The target was an NAD(P)-binding domain-containing protein from an unclassified Ustilago fungus, possibly a single domain of it. The site comprised largely hydrophobic strands, two helices and neighbouring loops, and the binder was a nanobody.

Target sequence: MSSTPLSIFVIRGHGKVALHFTRQAAARGHKIFSMIRQPEHASDLPSGPTSDSVQPVIASLEQSSVSDIASLFTKYSPNIILFSAGAGGKGGPERTKTVDEHGAIKVFDVFKLLS

Starting nanobody: QVQLVESGGGLVQAGGSLRLSCAVSGRTSNIYNMGWFRQAPGKEREFVATIFPVVDFTLYADSVKGRFTISRDTAKNMVFLQMNSLKIEDTALYYCAVNRSRIIFDIGSPGDYDYWGQGTQVTVSS

Predicted structure:
Amino acid sequence: MSSTPLSIFVIRGHGKVALHFTRQAAARGHKIFSMIRQPEHASDLPSGPTSDSVQPVIASLEQSSVSDIASLFTKYSPNIILFSAGAGGKGGPERTKTVDEHGAIKVFDVFKLLS
Amino acid sequence: QVQLVESGGGLVQAGGSLRLSCAVSGRTSNIYNMGWFRQAPGKEREFVATIFPVVDFTLYADSVKGRFTISRDTAKNMVFLQMNSLKIEDTALYYCAVNRSRIIFDIGSPGDYDYWGQGTQVTVSS
Repeated sequence: MSSTPLSIFVIRGHGKVALHFTRQAAARGHKIFSMIRQPEHASDLPSGPTSDSVQPVIASLEQSSVSDIASLFTKYSPNIILFSAGAGGKGGPERTKTVDEHGAIKVFDVFKLLS
Repeated sequence: QVQLVESGGGLVQAGGSLRLSCAVSGRTSNIYNMGWFRQAPGKEREFVATIFPVVDFTLYADSVKGRFTISRDTAKNMVFLQMNSLKIEDTALYYCAVNRSRIIFDIGSPGDYDYWGQGTQVTVSS
């Protein structure tokens, strides 16, 4: 399926499902910006058709301000933001608020401004 | 206002196949991912499969990988779930769901999906 390439910013880029998503999306010609906290995890990121199909972005959501995150989104201008891709496979409860609530609010506020 | 209507459920013997359909109508713009969930009696609703139409990405729960295939017909606003090699533990009420947000917090969480169908029953007998 040939379609217009998109750019996707993946917040928890080293997560198991995030890596799977990244591999498949890059293979289809999309551009992936994978935010990872640990620089050494960059070697775990999948490859795509070109050397810049998947680009690590070293940042910590916990240590970044709203302004820092906004700068990243402005710089990369993603079409889609994937915050967490943990599917689990089980019929889990609603989205876990306590672990990522402040980080999610930062991302949501910035993304609403872009749309 | 998005409406989802599932169909194709029924009684099937273990090892058999069934094809579920989900017709999506109403305001269908800005649907970013579409998925199937299931719920057996006394259990939590669990993720089965999702498709991101814009990027053509699919993801499956480990329990159904290799047996189930999600697909879509964009022209008809339909989503399908082809279920092969059915097992007794696949017995559940199957729901179609969609998410209209460009921010995806957790693909496998029911809470990420804005609109839901009524469900279609799949019963797998030995």

All structures and outcomes were computed predictions rather than measurements, and real binding may differ. Numbering runs sequentially along each chain, not by an antibody scheme, and every mutated position belongs to the binder.

## Trial 1

Asp56Gly + Ile104Arg + Gly108Pro altered two binding loops. In CDR2, Asp56 had rested against target Arg28. In CDR3, Ile104 had touched target Leu82 and formed backbone hydrogen bonds with Ile81 and Phe83, while Gly108 grazed target Gly86. The mutations made predicted binding weaker. No reliable pose emerged; a charge beside hydrophobic Leu82 was one plausible cause.

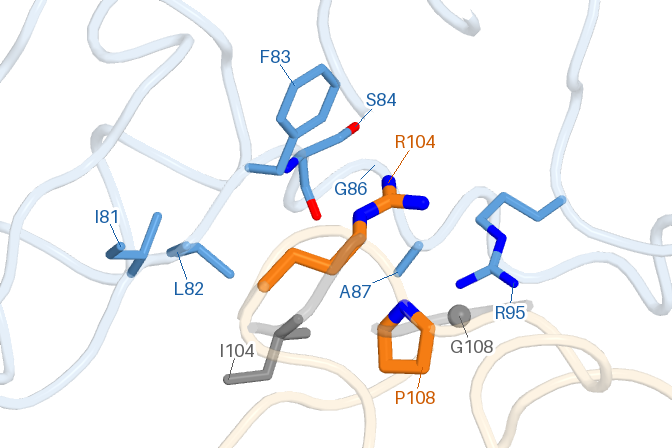
Ile104Arg + Gly108Pro overlaid on the earlier pose near target Leu82 and Gly86, with old side chains gray, new ones orange and target residues blue. Throughout, dashed lines are the polar contacts of just the one model drawn; the discussion ignores those that don't recur across predictions.

## Trial 2

Val55Tyr + Ile107Tyr replaced a valine lying against target Phe21 and His30 and an isoleucine against target Leu82 and Ala85. In a word, the prediction was worse. The binder could not be placed confidently, perhaps because one or both rings lacked room.

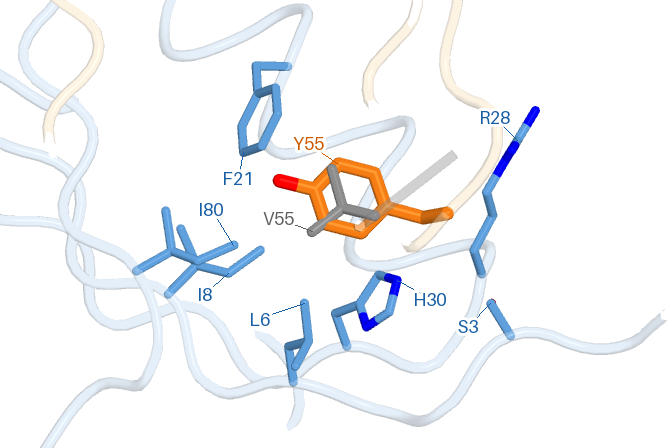
Val55Tyr near target Phe21 and His30.

## Trial 3

Ser109Leu + Gly111Asn changed two CDR3 residues without lasting target contacts. Predicted affinity turned out essentially unchanged, and the pair was not kept. Leu109 only brushed target Ala87 and Arg95, and Asn111 found no steady partner, suggesting that both positions were peripheral.

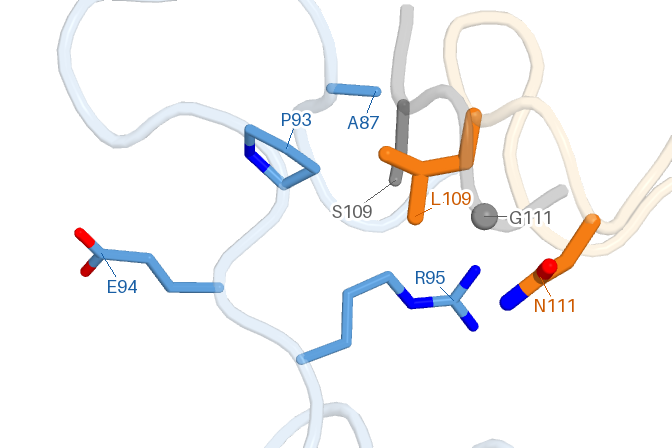
Ser109Leu + Gly111Asn with target Ala87 and Arg95.

## Trial 4

Arg102Leu + Gly108Trp removed an arginine that paired with the backbone of target Ile81, touched Phe111 and hydrogen-bonded to Ser115. It also enlarged the glycine beside target Gly86. The change seemed to hurt modelled binding. Without a dependable pose, lost polarity and added bulk both remained possible explanations.

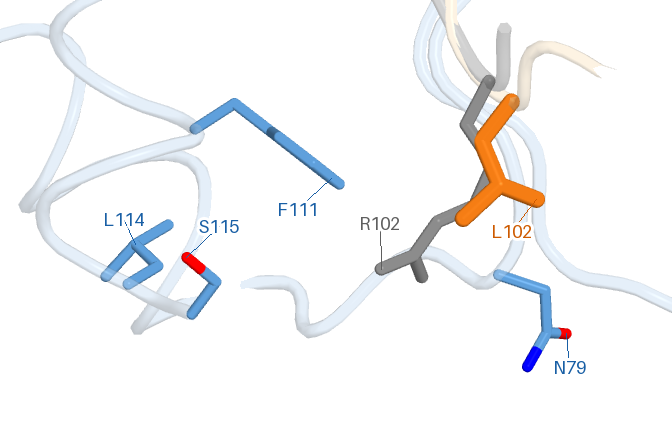
Arg102Leu near target Phe111 and Ser115.

## Trial 5

Val55Tyr + Ile104Val enlarged the residue against target Phe21 and His30 and trimmed the one against target Leu82. This made computed binding weaker and left the pose uncertain. Crowding at position 55 was again plausible, although the shorter Val104 might also have packed less well.

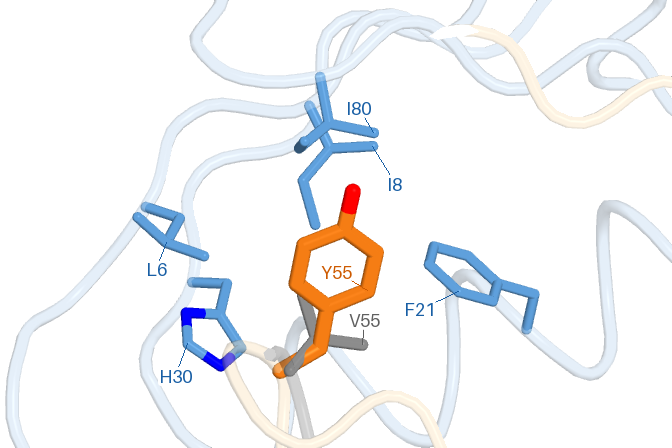
Val55Tyr with target Leu6, Phe21 and Ile80.

## Trial 6

Asp106Asn + Ser109Met neutralized a residue whose backbone bonded to target Ser84 and lengthened one with no steady partner. The predicted effect was, in a word, neutral, so the starting design stayed. Asn106 bonded to the backbone of target Phe83 instead, and Met109 remained unengaged. The charge at 106 appeared dispensable.

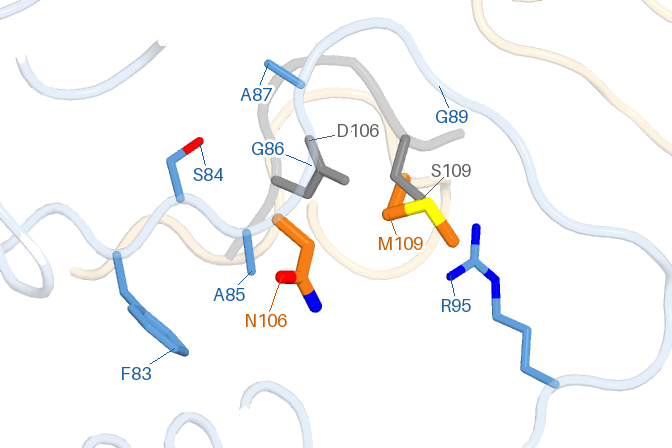
Asp106Asn + Ser109Met with target Phe83, Ser84 and Arg95.

## Trial 7

Val55Trp + Pro110Gln changed the valine facing target Phe21 and His30 and a proline without stable target contact. Expected affinity turned out lower. No convincing complex was modelled, consistent with limited space at 55, though losing proline could also have loosened CDR3.

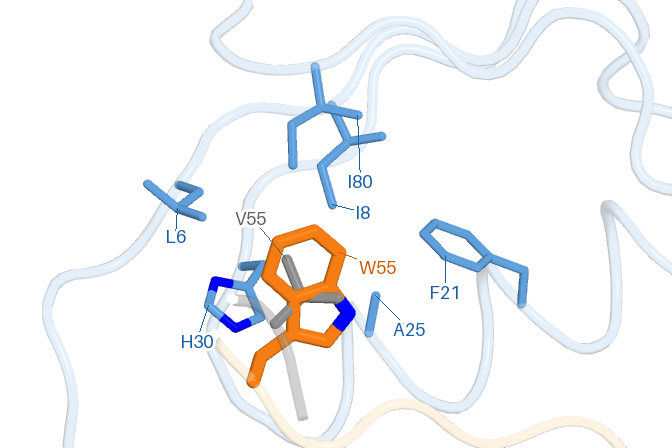
Val55Trp overlaid on the earlier pose near target Phe21, Ala25 and His30.

## Trial 8

Arg102Leu + Phe105Trp replaced the arginine contacting target Ile81, Phe111 and Ser115, and a ring nestled among target Phe83, Ala104 and Phe108. The change seemed to harm predicted binding. The pose was unresolved; tryptophan may have been too large, but Leu102 could equally have been responsible.

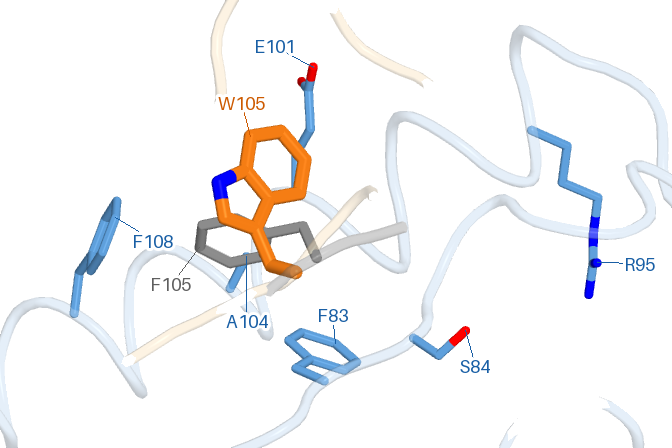
Phe105Trp near target Phe83, Ala104 and Phe108.

## Trial 9

Val55Tyr + Thr58Ser altered the contact with target Phe21 and His30, along with a threonine skimming target His20 and Gln24. The pair weakened predicted binding and gave no trustworthy pose. Aromatic residues at 55 had now fared poorly with four different companions, strengthening the inference of a size limit.

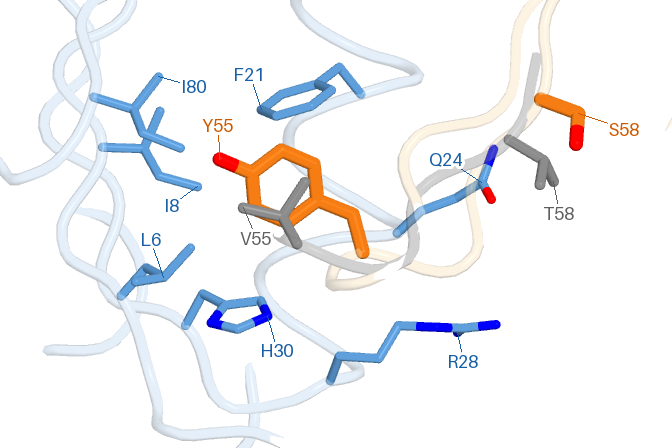
Val55Tyr + Thr58Ser near target Phe21, Gln24 and His30.

## Trial 10

Val54Glu + Arg102Ser changed a valine touching target Leu6 and the arginine reaching target Phe111 and Ser115. The prediction, in a word, was better, and this became the best design so far. Glu54 formed a backbone hydrogen bond with target His30. Ser102 kept only the backbone pairing with target Ile81, suggesting that the long side chain was unnecessary, although neither mutation was tested alone.

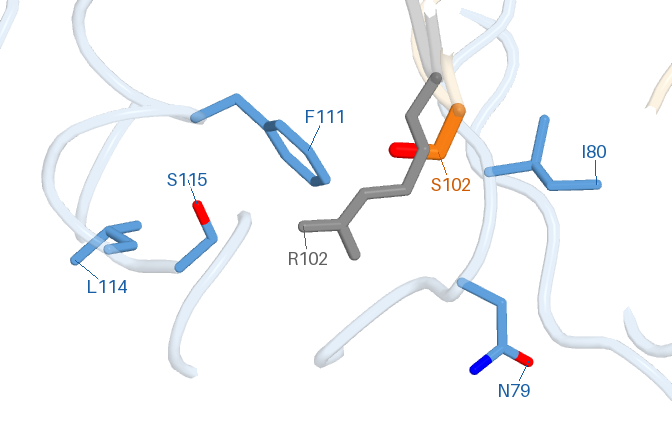
Arg102Ser near target Asn79, Phe111 and Ser115.

## Trial 11

Phe52Trp + Asp56Tyr + Ser102Met enlarged residues that respectively touched target Phe21, formed a salt bridge with Arg28 and paired with Ile81. Computed affinity turned out lower. Trp52 additionally reached target Ile80 and Met102 reached target Phe111, but Tyr56 could not retain the salt bridge. That loss, or the extra bulk, may have outweighed the added packing.

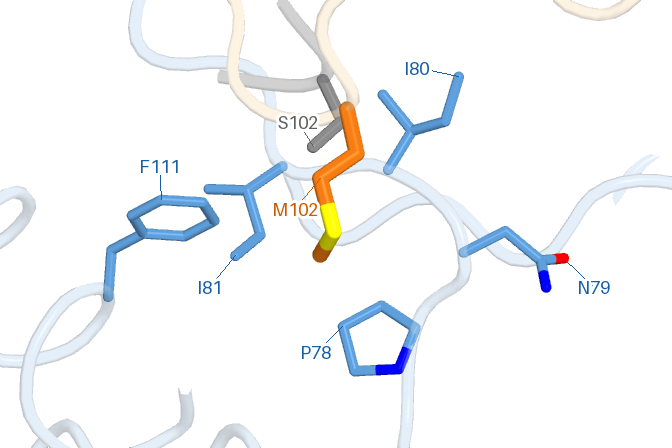
Ser102Met near target Ile81 and Phe111.

## Trial 12

Ser102Gly + Ile103Phe + Asp106Gly changed the serine paired with target Ile81, an isoleucine against target Ile81 and Phe111, and an aspartate now grazing target Ser84 and Gly86. The change seemed to help modelled binding, and all three were carried forward. Positions 102 and 103 kept their partners, but the pose shifted, bringing binder Phe105 against target Phe111. Glycine's flexibility may have let the loop resettle.

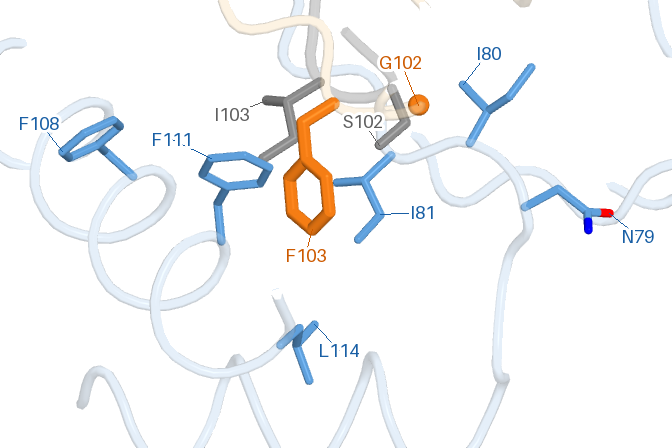
Ser102Gly + Ile103Phe near target Ile81 and Phe111.

## Trial 13

Phe52Ile + Phe103Ile removed two rings, one against target Phe21 and the other against target Ile81 and Phe111. This made predicted binding far weaker. Both isoleucines retained those partners, and Ile103 added target Val107, but the pose moved and binder Val55 and Asp56 lost target Gln24. Shape apparently mattered beyond hydrophobicity at one or both positions.

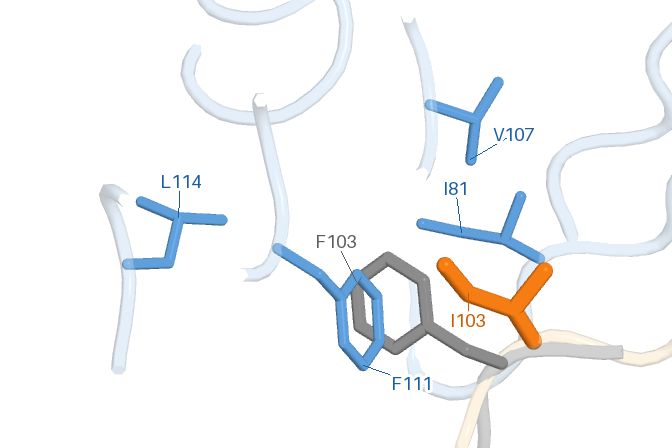
Phe103Ile near target Ile81, Val107 and Phe111.

## Trial 14

Glu54Ala + Gly106Asp shortened the residue contacting target Leu6 and His30 and restored aspartate where glycine had brushed target Phe83. The computed verdict was better, giving a new best design so far. Ala54 kept both contacts, suggesting that they needed no carboxylate. Asp106 hydrogen-bonded to target Ser84, while binder Phe105 regained target Phe83, Ser84 and Ala104, plausibly seating CDR3 more firmly.

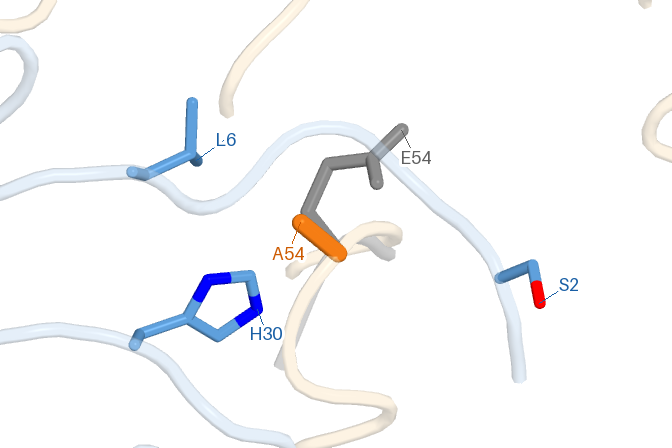
Glu54Ala near target Leu6 and His30.

## Trial 15

Ala54Glu + Gly102Thr enlarged the alanine beside target Leu6 and His30 and the glycine paired with target Ile81. Predicted affinity turned out much lower. Those contacts survived, but the pose shifted and Tyr32, in the binder's CDR1, lost target Leu6 and Asn79. Because Glu54 had been tolerated earlier, branched Thr102 was the likelier, though unproven, cause.

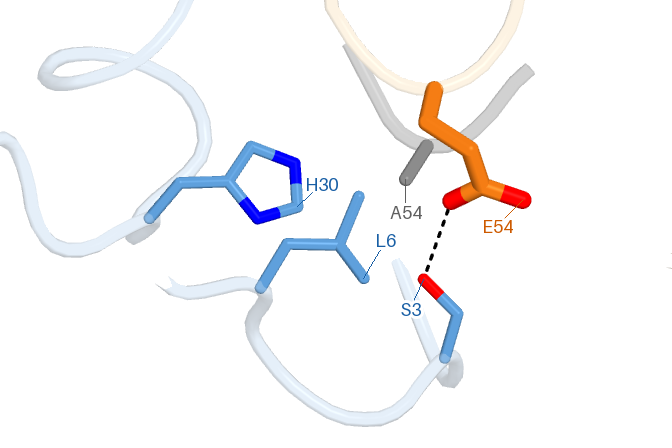
Ala54Glu near target Ser3, Leu6 and His30.

## Trial 16

Phe103Ser + Asp106Asn replaced a ring touching target Ile81, Phe111, Leu114 and Ser115, and the aspartate bonded to target Ser84. The change seemed to do little to predicted binding and was not retained. Ser103 touched only target Phe111, whereas Asn106 bonded to the target backbone at Phe83, Ala85 and Gly86, possibly offsetting the lost packing.

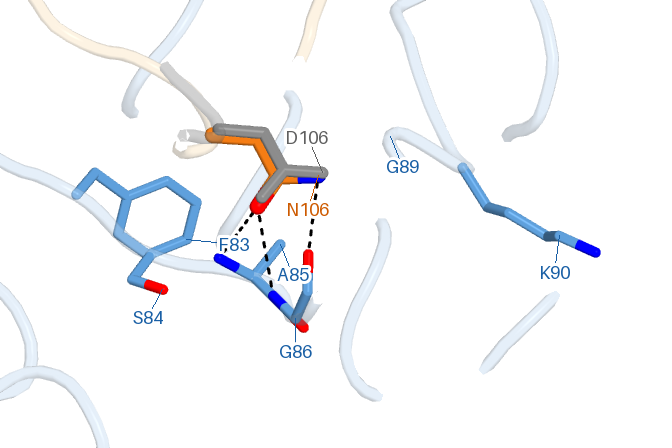
Asp106Asn near target Phe83, Ala85 and Gly86.

## Trial 17

Asp106Asn + Ile107Leu changed two residues hydrogen-bonded to target Ser84; Ile107 also lay against target Leu82 and Ala85. The pair made expected binding far weaker. Asn106 made only glancing contacts, and Leu107 kept target Leu82 alone. Since Asn106 had appeared in two neutral trials, the loss of isoleucine's shape was the more probable cause.

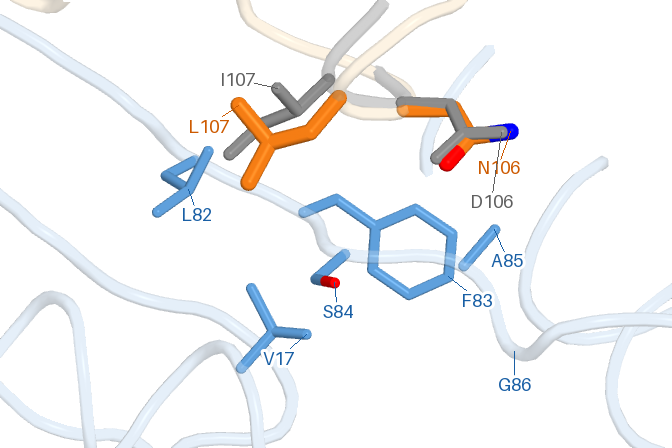
Asp106Asn + Ile107Leu near target Leu82, Ser84 and Ala85.

## Trial 18

Phe57Tyr + Phe103Met altered one ring against target His20 and Phe21 and another against target Ile81, Phe111, Leu114 and Ser115. In a word, predicted binding was better, and both were kept. Tyr57 added target Gln24, a polar neighbour that may suit its hydroxyl. Flexible Met103 kept all those partners but Ile81, while binder Phe105 gained a backbone bond with target Ala85. Either mutation could have supplied the benefit.

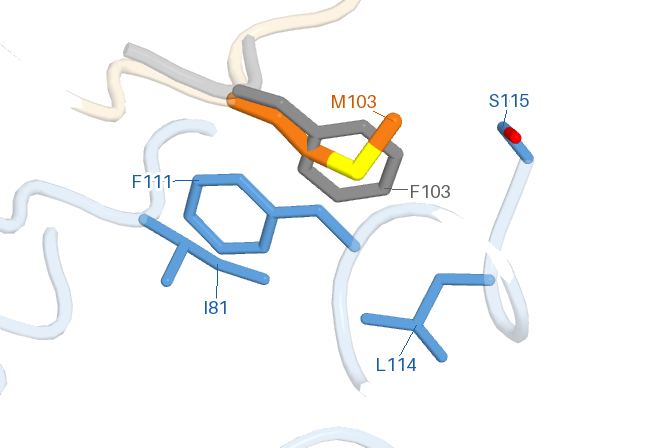
Phe103Met near target Phe111, Leu114 and Ser115.

## What the predictions favoured

The best design overall came from trial 18 and was predicted to bind far better than the start. Its net mutations were Val54Ala + Phe57Tyr + Arg102Gly + Ile103Met.

Final nanobody: QVQLVESGGGLVQAGGSLRLSCAVSGRTSNIYNMGWFRQAPGKEREFVATIFPAVDYTLYADSVKGRFTISRDTAKNMVFLQMNSLKIEDTALYYCAVNRSGMIFDIGSPGDYDYWGQGTQVTVSS

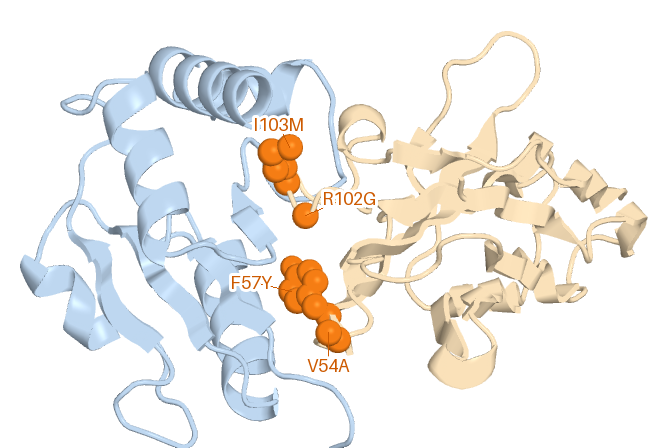
The final complex, with the target pale blue, the binder pale orange and side chains differing from the start as orange spheres.

The predictions favoured a CDR3 that ran alongside the target strand, with binder positions 102, 104 and 105 pairing with the backbone of target Ile81, Phe83 and Ala85. Hydrophobic side chains supported this pairing: Ile104 and Ile107 against target Leu82, and Met103 and Phe105 against the target helix bearing Phe111. Position 102 fared best when small, whereas 103 and 106 accepted several chemistries.

In CDR2, the preference was for compact Ala54 and Val55, aromatic residues at 52 and 57 around target Phe21, and Asp56 opposite target Arg28. Binder Tyr32 added packing on target Leu6, and framework Asp62 a salt bridge with target Lys90.

Because mutations always came in groups, individual preferences remained inferences. Within that limit, the predictions argued against aromatic residues at 55, bulky or branched ones at 102, a charge at 104, and giving up either the acid at 56 or the isoleucine at 107.